Engineer: What is the target, and where does the binder sit?

Analyst: It is an immunity protein 30 domain-containing protein from Bacteroidota, possibly just one domain. The site spans a strand, nearby loops and helices rich in acidic residues. Every effect described rests on how a predicted structure is rated, so structures and outcomes alike are computed, not measured.

Engineer: The target sequence is: MNASTLNKFLKDKSKVSLLKAEIDAEVSEYKKLMEKIGSSISIYFHEDESTFLNTYGLLNLINQTINGYLKDPELNYICDCLTLAENVEFENEKIKEIVFEIADQEIWGNYKSVDELKAITKILQK

The starting minibinder, 63 residues long, is: MTLEDLKKPKIPPRGPLRFESREEFEAYIAEYPPPVQEKLRRLADAIAKATGELAVPFRIELQ

The predicted pose of the binder on its target:
């Protein structure tokens, strides 16, 4: 995933199809590796520019997942890319904590449900 | 529902890579960049709380 492609989506949710097309192969590999305990998980995040993740951008990620345009593994992979990156800034600690919580879904054996994702959007909009 | 309510584990994980001490774990992660070290510490702390074992579920490869 190129940071420039992610940043276009974070600013404009209508770019979701371009983001999905770019990450399709990487997410397919990620899903397969996550099915096998003890795998080496490959992260393909090319930071061609810096990323600033704010409330608006994080709501775009979560709402597109609630609406079914992003699949759960795609959201989880994007959040892993964000947490493992060197050139990502989070608007505040609340944003950072939410991204880490989503990225850690594989520890818990389950993705966030639609209801849990909706609860996160309410927290973000307060 | 609060952010803390969302952090509750649904299933305790079991890591495939185990460490006999914190020192062994820190030596293992020392070769990774700092963001990866933070991720692996976060995973290991969660597994230790759930299982009592110092472990991680997978390795990470930055490509």
């Amino acid at each position: 995933m190129n940071a420039s492609t992610l940043n276009k989506f974070l600013k404009d949710k209508s770019k979701v199809s371009l983001l999905k097309a770019e990450i399709d192969a990487e997410v397919s590999e990620y899903k397969k590796l996550m099915e096998k305990i003890g795998s080496s998980i490959s992260i393909y995040f090319h930071e061609d520019e810096s990323t600033f993740l704010n409330t608006y951008g994080l709501l775009n990620l979560i709402n597109q997942t609630i609406n079914g345009y992003l699949k759960d593994p795609e959201l989880n992979y994007i959040c892993d890319c964000l947490t493992l990156a060197e050139n990502v800034e989070f608007e505040n600690e609340k944003i950072k904590e939410i991204v880490f919580e989503i990225a850690d879904q594989e520890i818990w054996g389950n993705y966030k449900s639609v209801d849990e994702l909706k609860a996160i959007t309410k927290i973000l909009q307060k | 529902m609060t952010l803390e309510d969302l952090k509750k584990p649904k299933i305790p994980p079991r890591g495939p890579l185990r460490f006999e001490s914190r020192e062994e774990f820190e030596a293992y992660i020392a070769e990774y960049p700092p963001p990866v070290q933070e991720k692996l510490r976060r995973l290991a702390d969660a597994i230790a709380k759930a299982t009592g074992e110092l472990a991680v579920p997978f390795r990470i490869e930055l490509q």

The first edit is L43→Q, in the binder's third helix, where leucine rests against target I107. Is this design worse at binding than the start?

Analyst: No, it is predicted to be far better and becomes the incumbent, the design that edits build on. Q43 still touches I107, while binder K39 gains a hydrogen bond to target T83 and loses its salt bridge to D104. A polar amide probably suits these acidic surroundings better than leucine.

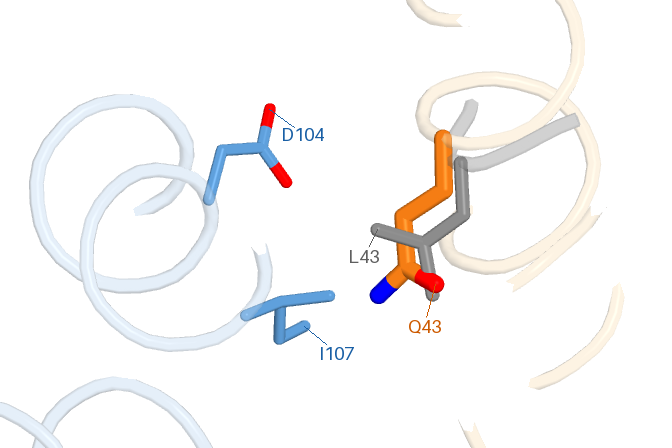
L43→Q beside target D104 and I107, with the old side chain gray, the new one orange and target residues blue. Dashes in these pictures mark polar contacts in a single prediction; the text follows the consensus of the predictions, so the two can differ.

Engineer: Next come F58→Y and I60→F. Loop residue F58 touches target M34, I37, S39 and I41; strand residue I60 touches L84. If built, would this design beat the incumbent?

Analyst: Most likely, yes, and both edits carry forward. Y58 hydrogen-bonds to the target's M34 backbone, and F60 reaches I41, I43, L84 and E106. The added hydroxyl, the larger side chain or both may be responsible.

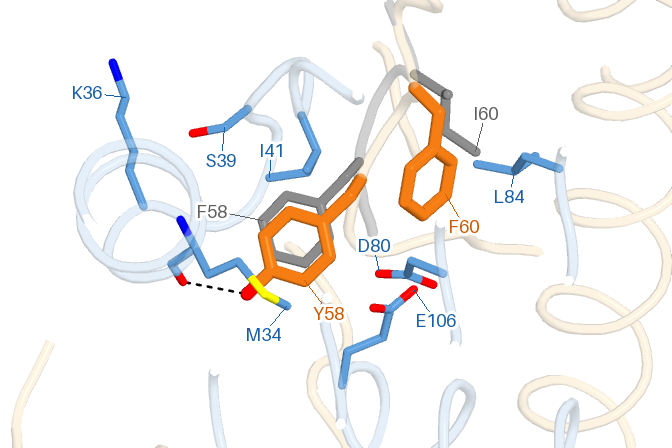
F58→Y and I60→F among target M34, I41, L84 and E106.

Engineer: Consider L17→P, A46→Q and L62→E. Loop residue L17 meets target G38, helical A46 meets W108, and strand residue L62 meets I43 and L84. Does this design outperform the incumbent?

Analyst: No, it is predicted to underperform by far, with no reliable bound arrangement. A charge at hydrophobic position 62 is a plausible cause, but the three edits cannot be separated.

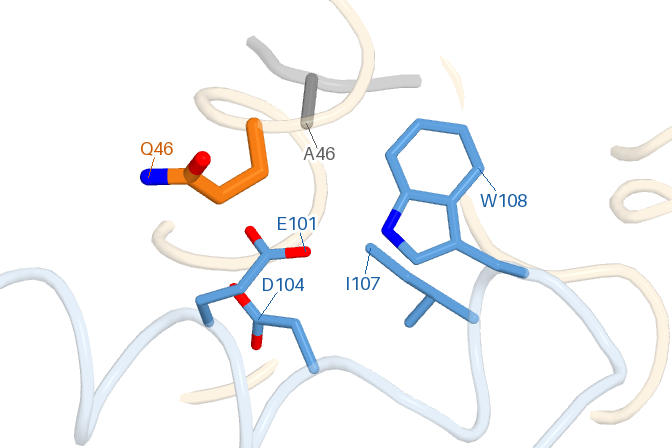
A46→Q near target E101, D104, I107 and W108.

Engineer: In the third helix, K39 forms a salt bridge with target D80, hydrogen-bonds to T83 and touches L84. Does K39→L improve complementarity?

Analyst: No, predicted binding worsens sharply, and the binder cannot be placed with confidence. Leucine can make neither polar interaction, which suggests this lysine is an anchor.

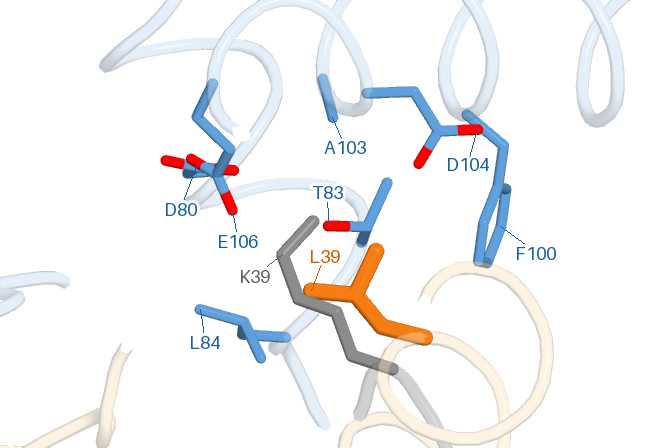
K39→L near target D80, T83 and L84.

Engineer: Would M1→V, K8→V and F60→S hurt binding? M1 has no consistent partner, K8 grazes target W108 and G109, and F60 lies against I41, I43, L84 and E106.

Analyst: Yes, they are predicted to hurt greatly, leaving the binder's placement uncertain. Serine probably leaves that largely hydrophobic patch uncovered, though the valines may contribute.

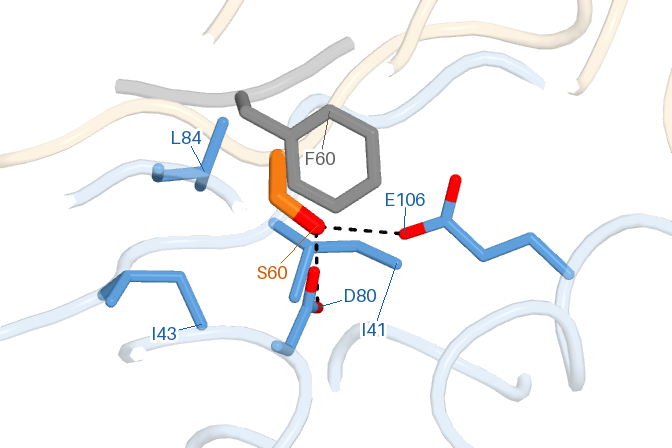
F60→S near target I41, I43 and L84.

Engineer: Now I11→G, E31→Q and A46→R. Loop residue I11 and second-helix E31 lack stable contacts, while A46 touches target W108. Compared with the incumbent, has binding improved?

Analyst: Yes, predicted binding improves, and all three edits carry forward. R46 forms salt bridges with target E101 and D104 and touches I107. G11 only brushes W108, and Q31 has no lasting partner. Charge pairing is the likeliest explanation, although no design isolates it.

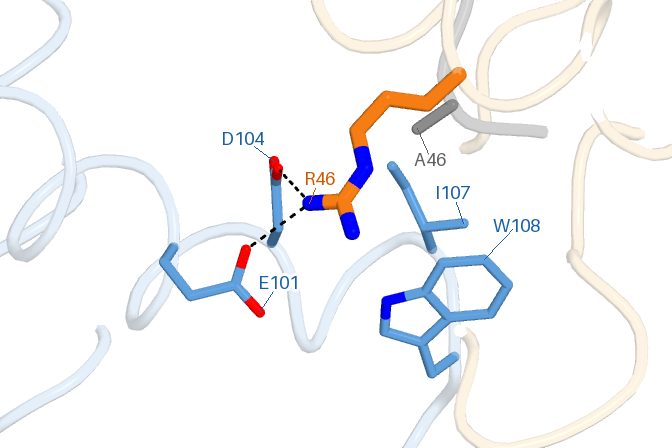
A46→R near target E101, D104, I107 and W108.

Engineer: Y58 bonds to the target's M34 backbone, and F60 covers I41 and L84. Is a design with Y58→F and F60→V worse at binding?

Analyst: Yes, it is predicted to be worse. F58 keeps most of the packing but loses the hydrogen bond, and V60 scarcely reaches its two partners. Either loss could matter.

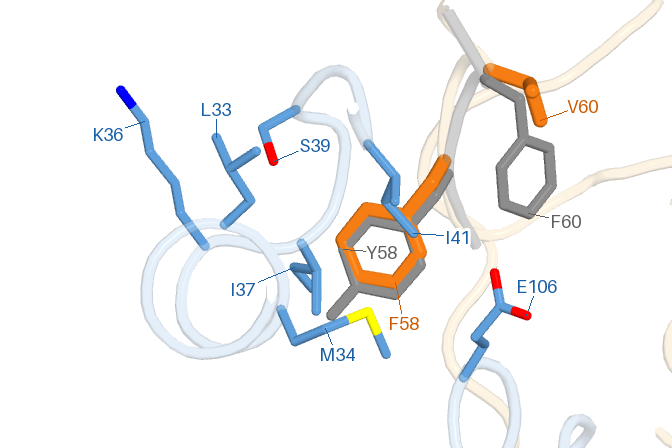
Y58→F and F60→V with target M34, I37, S39, I41 and E106.

Engineer: In the first helix, K7 forms a salt bridge with target E97 and touches E101. Assuming K7→H were built, would it beat the incumbent?

Analyst: Probably not; it is expected to fall short. H7 hydrogen-bonds to both glutamates, but the salt bridge disappears. A mostly neutral ring may be a poor substitute for lysine's flexible, charged tip.

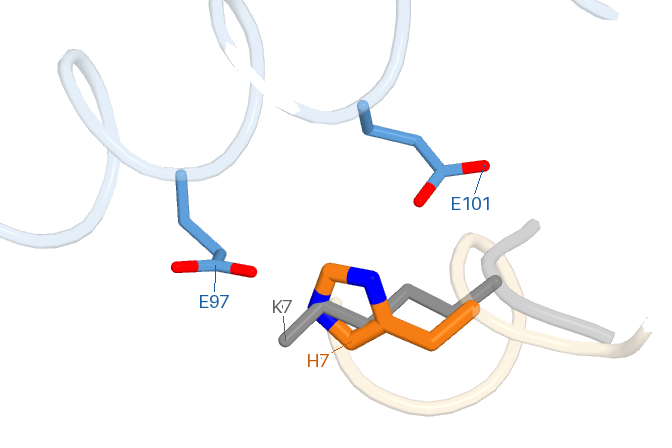
K7→H beside target E97 and E101.

Engineer: Take M1→F, F60→I and L62→V. M1 now touches target A119, F60 touches I41 and L84, and L62 touches I43 and L84. Does this design outperform the incumbent?

Analyst: No, it underperforms heavily in the prediction. F1 adds target I123 and I60 keeps both partners, but V62 loses L84 and only skims I43. Smaller strand side chains may pack too loosely, though no single edit can be blamed.

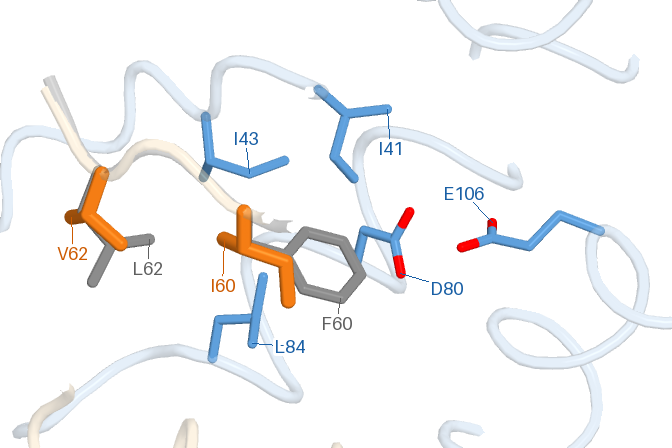
F60→I and L62→V near target I41, I43 and L84.

Engineer: K49→E reverses a third-helix charge that has no regular target contact. Does it improve complementarity?

Analyst: No, predicted binding is about unchanged, so the incumbent stays. E49 finds no steady partner either, which probably explains the indifference.

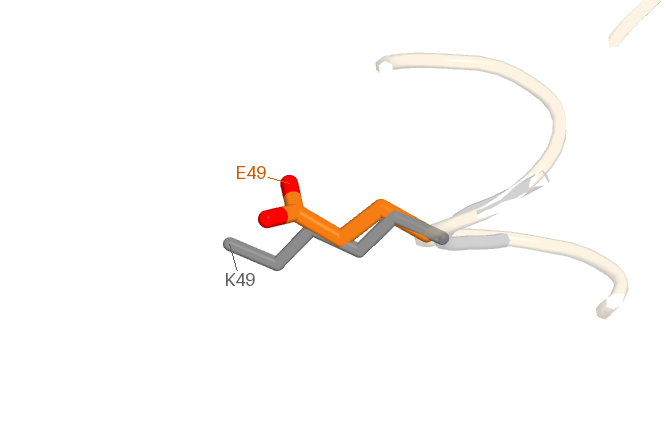
K49→E, with no target residue close enough to be drawn.

Engineer: Would R46→E with Y58→L hurt binding? R46 pairs with target E101 and D104, while Y58 lies along the M34 to I41 stretch and against E106.

Analyst: Yes, they are predicted to hurt. E46 loses both salt bridges and may be repelled by those acids. L58 retains M34, I41 and E106 but loses the hydrogen bond and contacts with I37 through S39. Both edits could contribute.

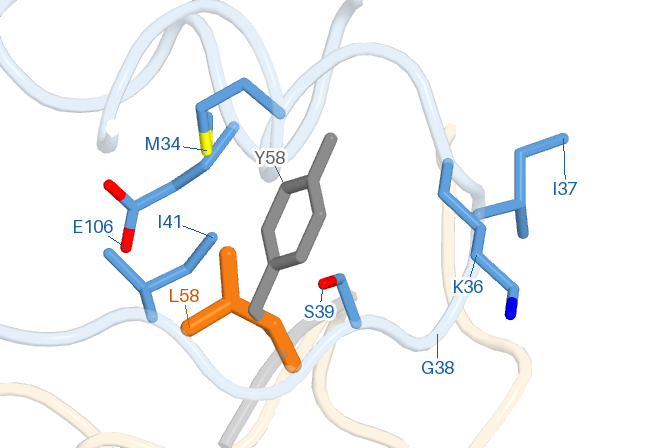
Y58→L near target M34, I37, I41 and E106.

Engineer: K7→R replaces the lysine facing target E97 and E101 with another positive residue. Has binding improved over the incumbent?

Analyst: No, computed binding declines. R7 keeps the same interactions, so its own contacts do not explain this. Elsewhere, binder K39 loses a salt bridge to target E106, though the connection is unclear.

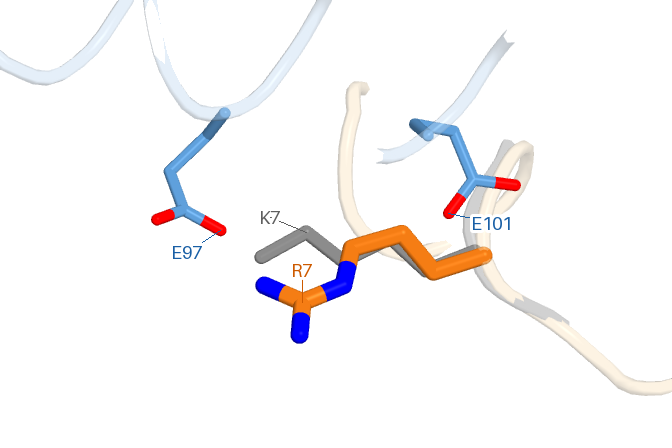
K7→R beside target E97 and E101.

Engineer: Loop residue K10 touches target W108 and pairs with E116, close to the like-charged K112. R46 pairs with target E101 and D104. Is a design with K10→I and R46→H worse?

Analyst: Yes, modelled binding is worse. I10 merely grazes target N110 and E116, and H46 keeps only I107. Losing salt bridges at both positions probably outweighs any relief from repulsion.

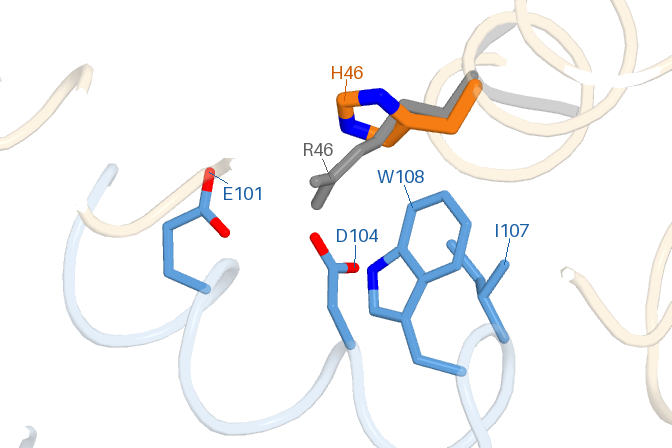
R46→H near target E101, D104, I107 and W108.

Engineer: Next are L3→A, L6→I and R59→V. In the first helix, L3 brushes the target, while L6 touches target E116 and I120 and makes a backbone hydrogen bond to K112. R59 pairs with the target's strand and bonds to its G38 backbone. If built, would this beat the incumbent?

Analyst: Probably not; it is predicted to fall short. A3 and I6 hold no stable contacts, and binder K7 loses its salt bridge. V59 preserves the strand pairing but drops the G38 bond. The first helix may sit less well, though the edits' shares are unknown.

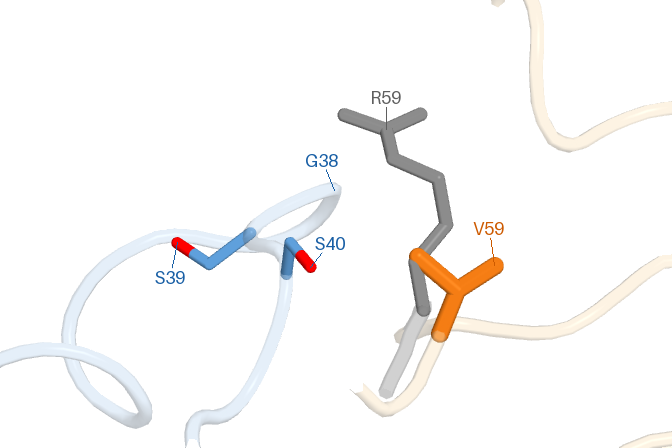
R59→V beside target G38, S39 and S40.

Engineer: K7→I puts a branched hydrophobic residue where lysine meets target E97 and E101. Does it outperform the incumbent?

Analyst: No, it is expected to underperform. I7 touches E101 but cannot pair with E97. Since arginine also falls short, lysine's shape may matter alongside its charge.

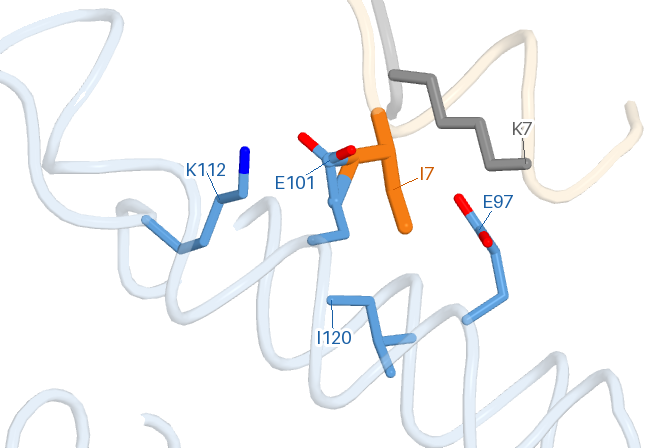
K7→I near target E97, E101, K112 and I120.

Engineer: Third-helix E38 forms a salt bridge with target K96, and Y58 bonds to the target's M34 backbone and covers the adjoining loop. Do E38→D and Y58→S improve complementarity?

Analyst: No, predicted binding worsens. D38 loses its partner, and S58 touches only target I41. Both replacements may simply be too short.

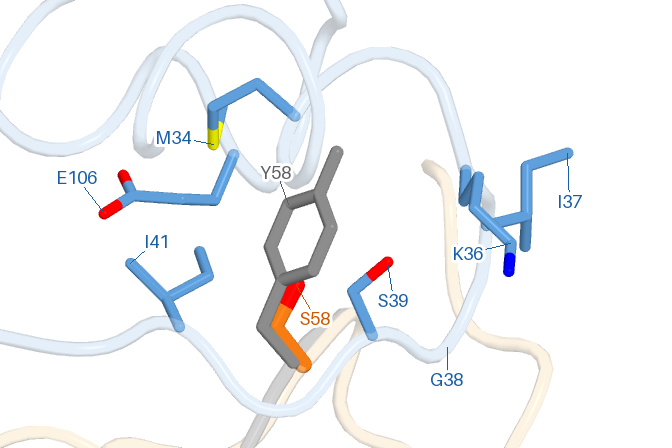
Y58→S near target M34, I37, I41 and E106.

Engineer: Which design is best overall?

Analyst: The one carrying I11→G, E31→Q, L43→Q, A46→R, F58→Y and I60→F. It is predicted to bind far better than the start, with a confidently modelled interface.

Its sequence is: MTLEDLKKPKGPPRGPLRFESREEFEAYIAQYPPPVQEKLRRQADRIAKATGELAVPYRFELQ

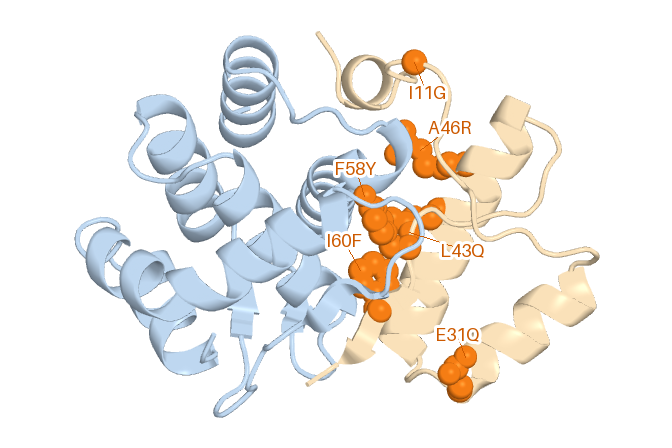
The whole final complex, with the target pale blue, the binder pale orange and side chains that differ from the start as orange spheres.

Engineer: What does this target want from a binder?

Analyst: The predictions favor a polar, positive helix face against the target's acids: binder K39 at D80 and E106, Q43 at E106 and I107, and R46 at E101 and D104. They also favor backbone pairing with target G38 through I43, supported by bulky binder side chains: tyrosine at 58, phenylalanine at 60 and leucine at 62. Near the binder's amino terminus, they prefer L6, K7 and K10.

The evidence is clearest for K7, K39 and Q43, each edited alone; the rest is inferred from combined edits. The predictions argue against leucine at 39 or 43, acids at 46 or 62, smaller side chains at 58, 60 and 62, and even a conservative replacement of K7.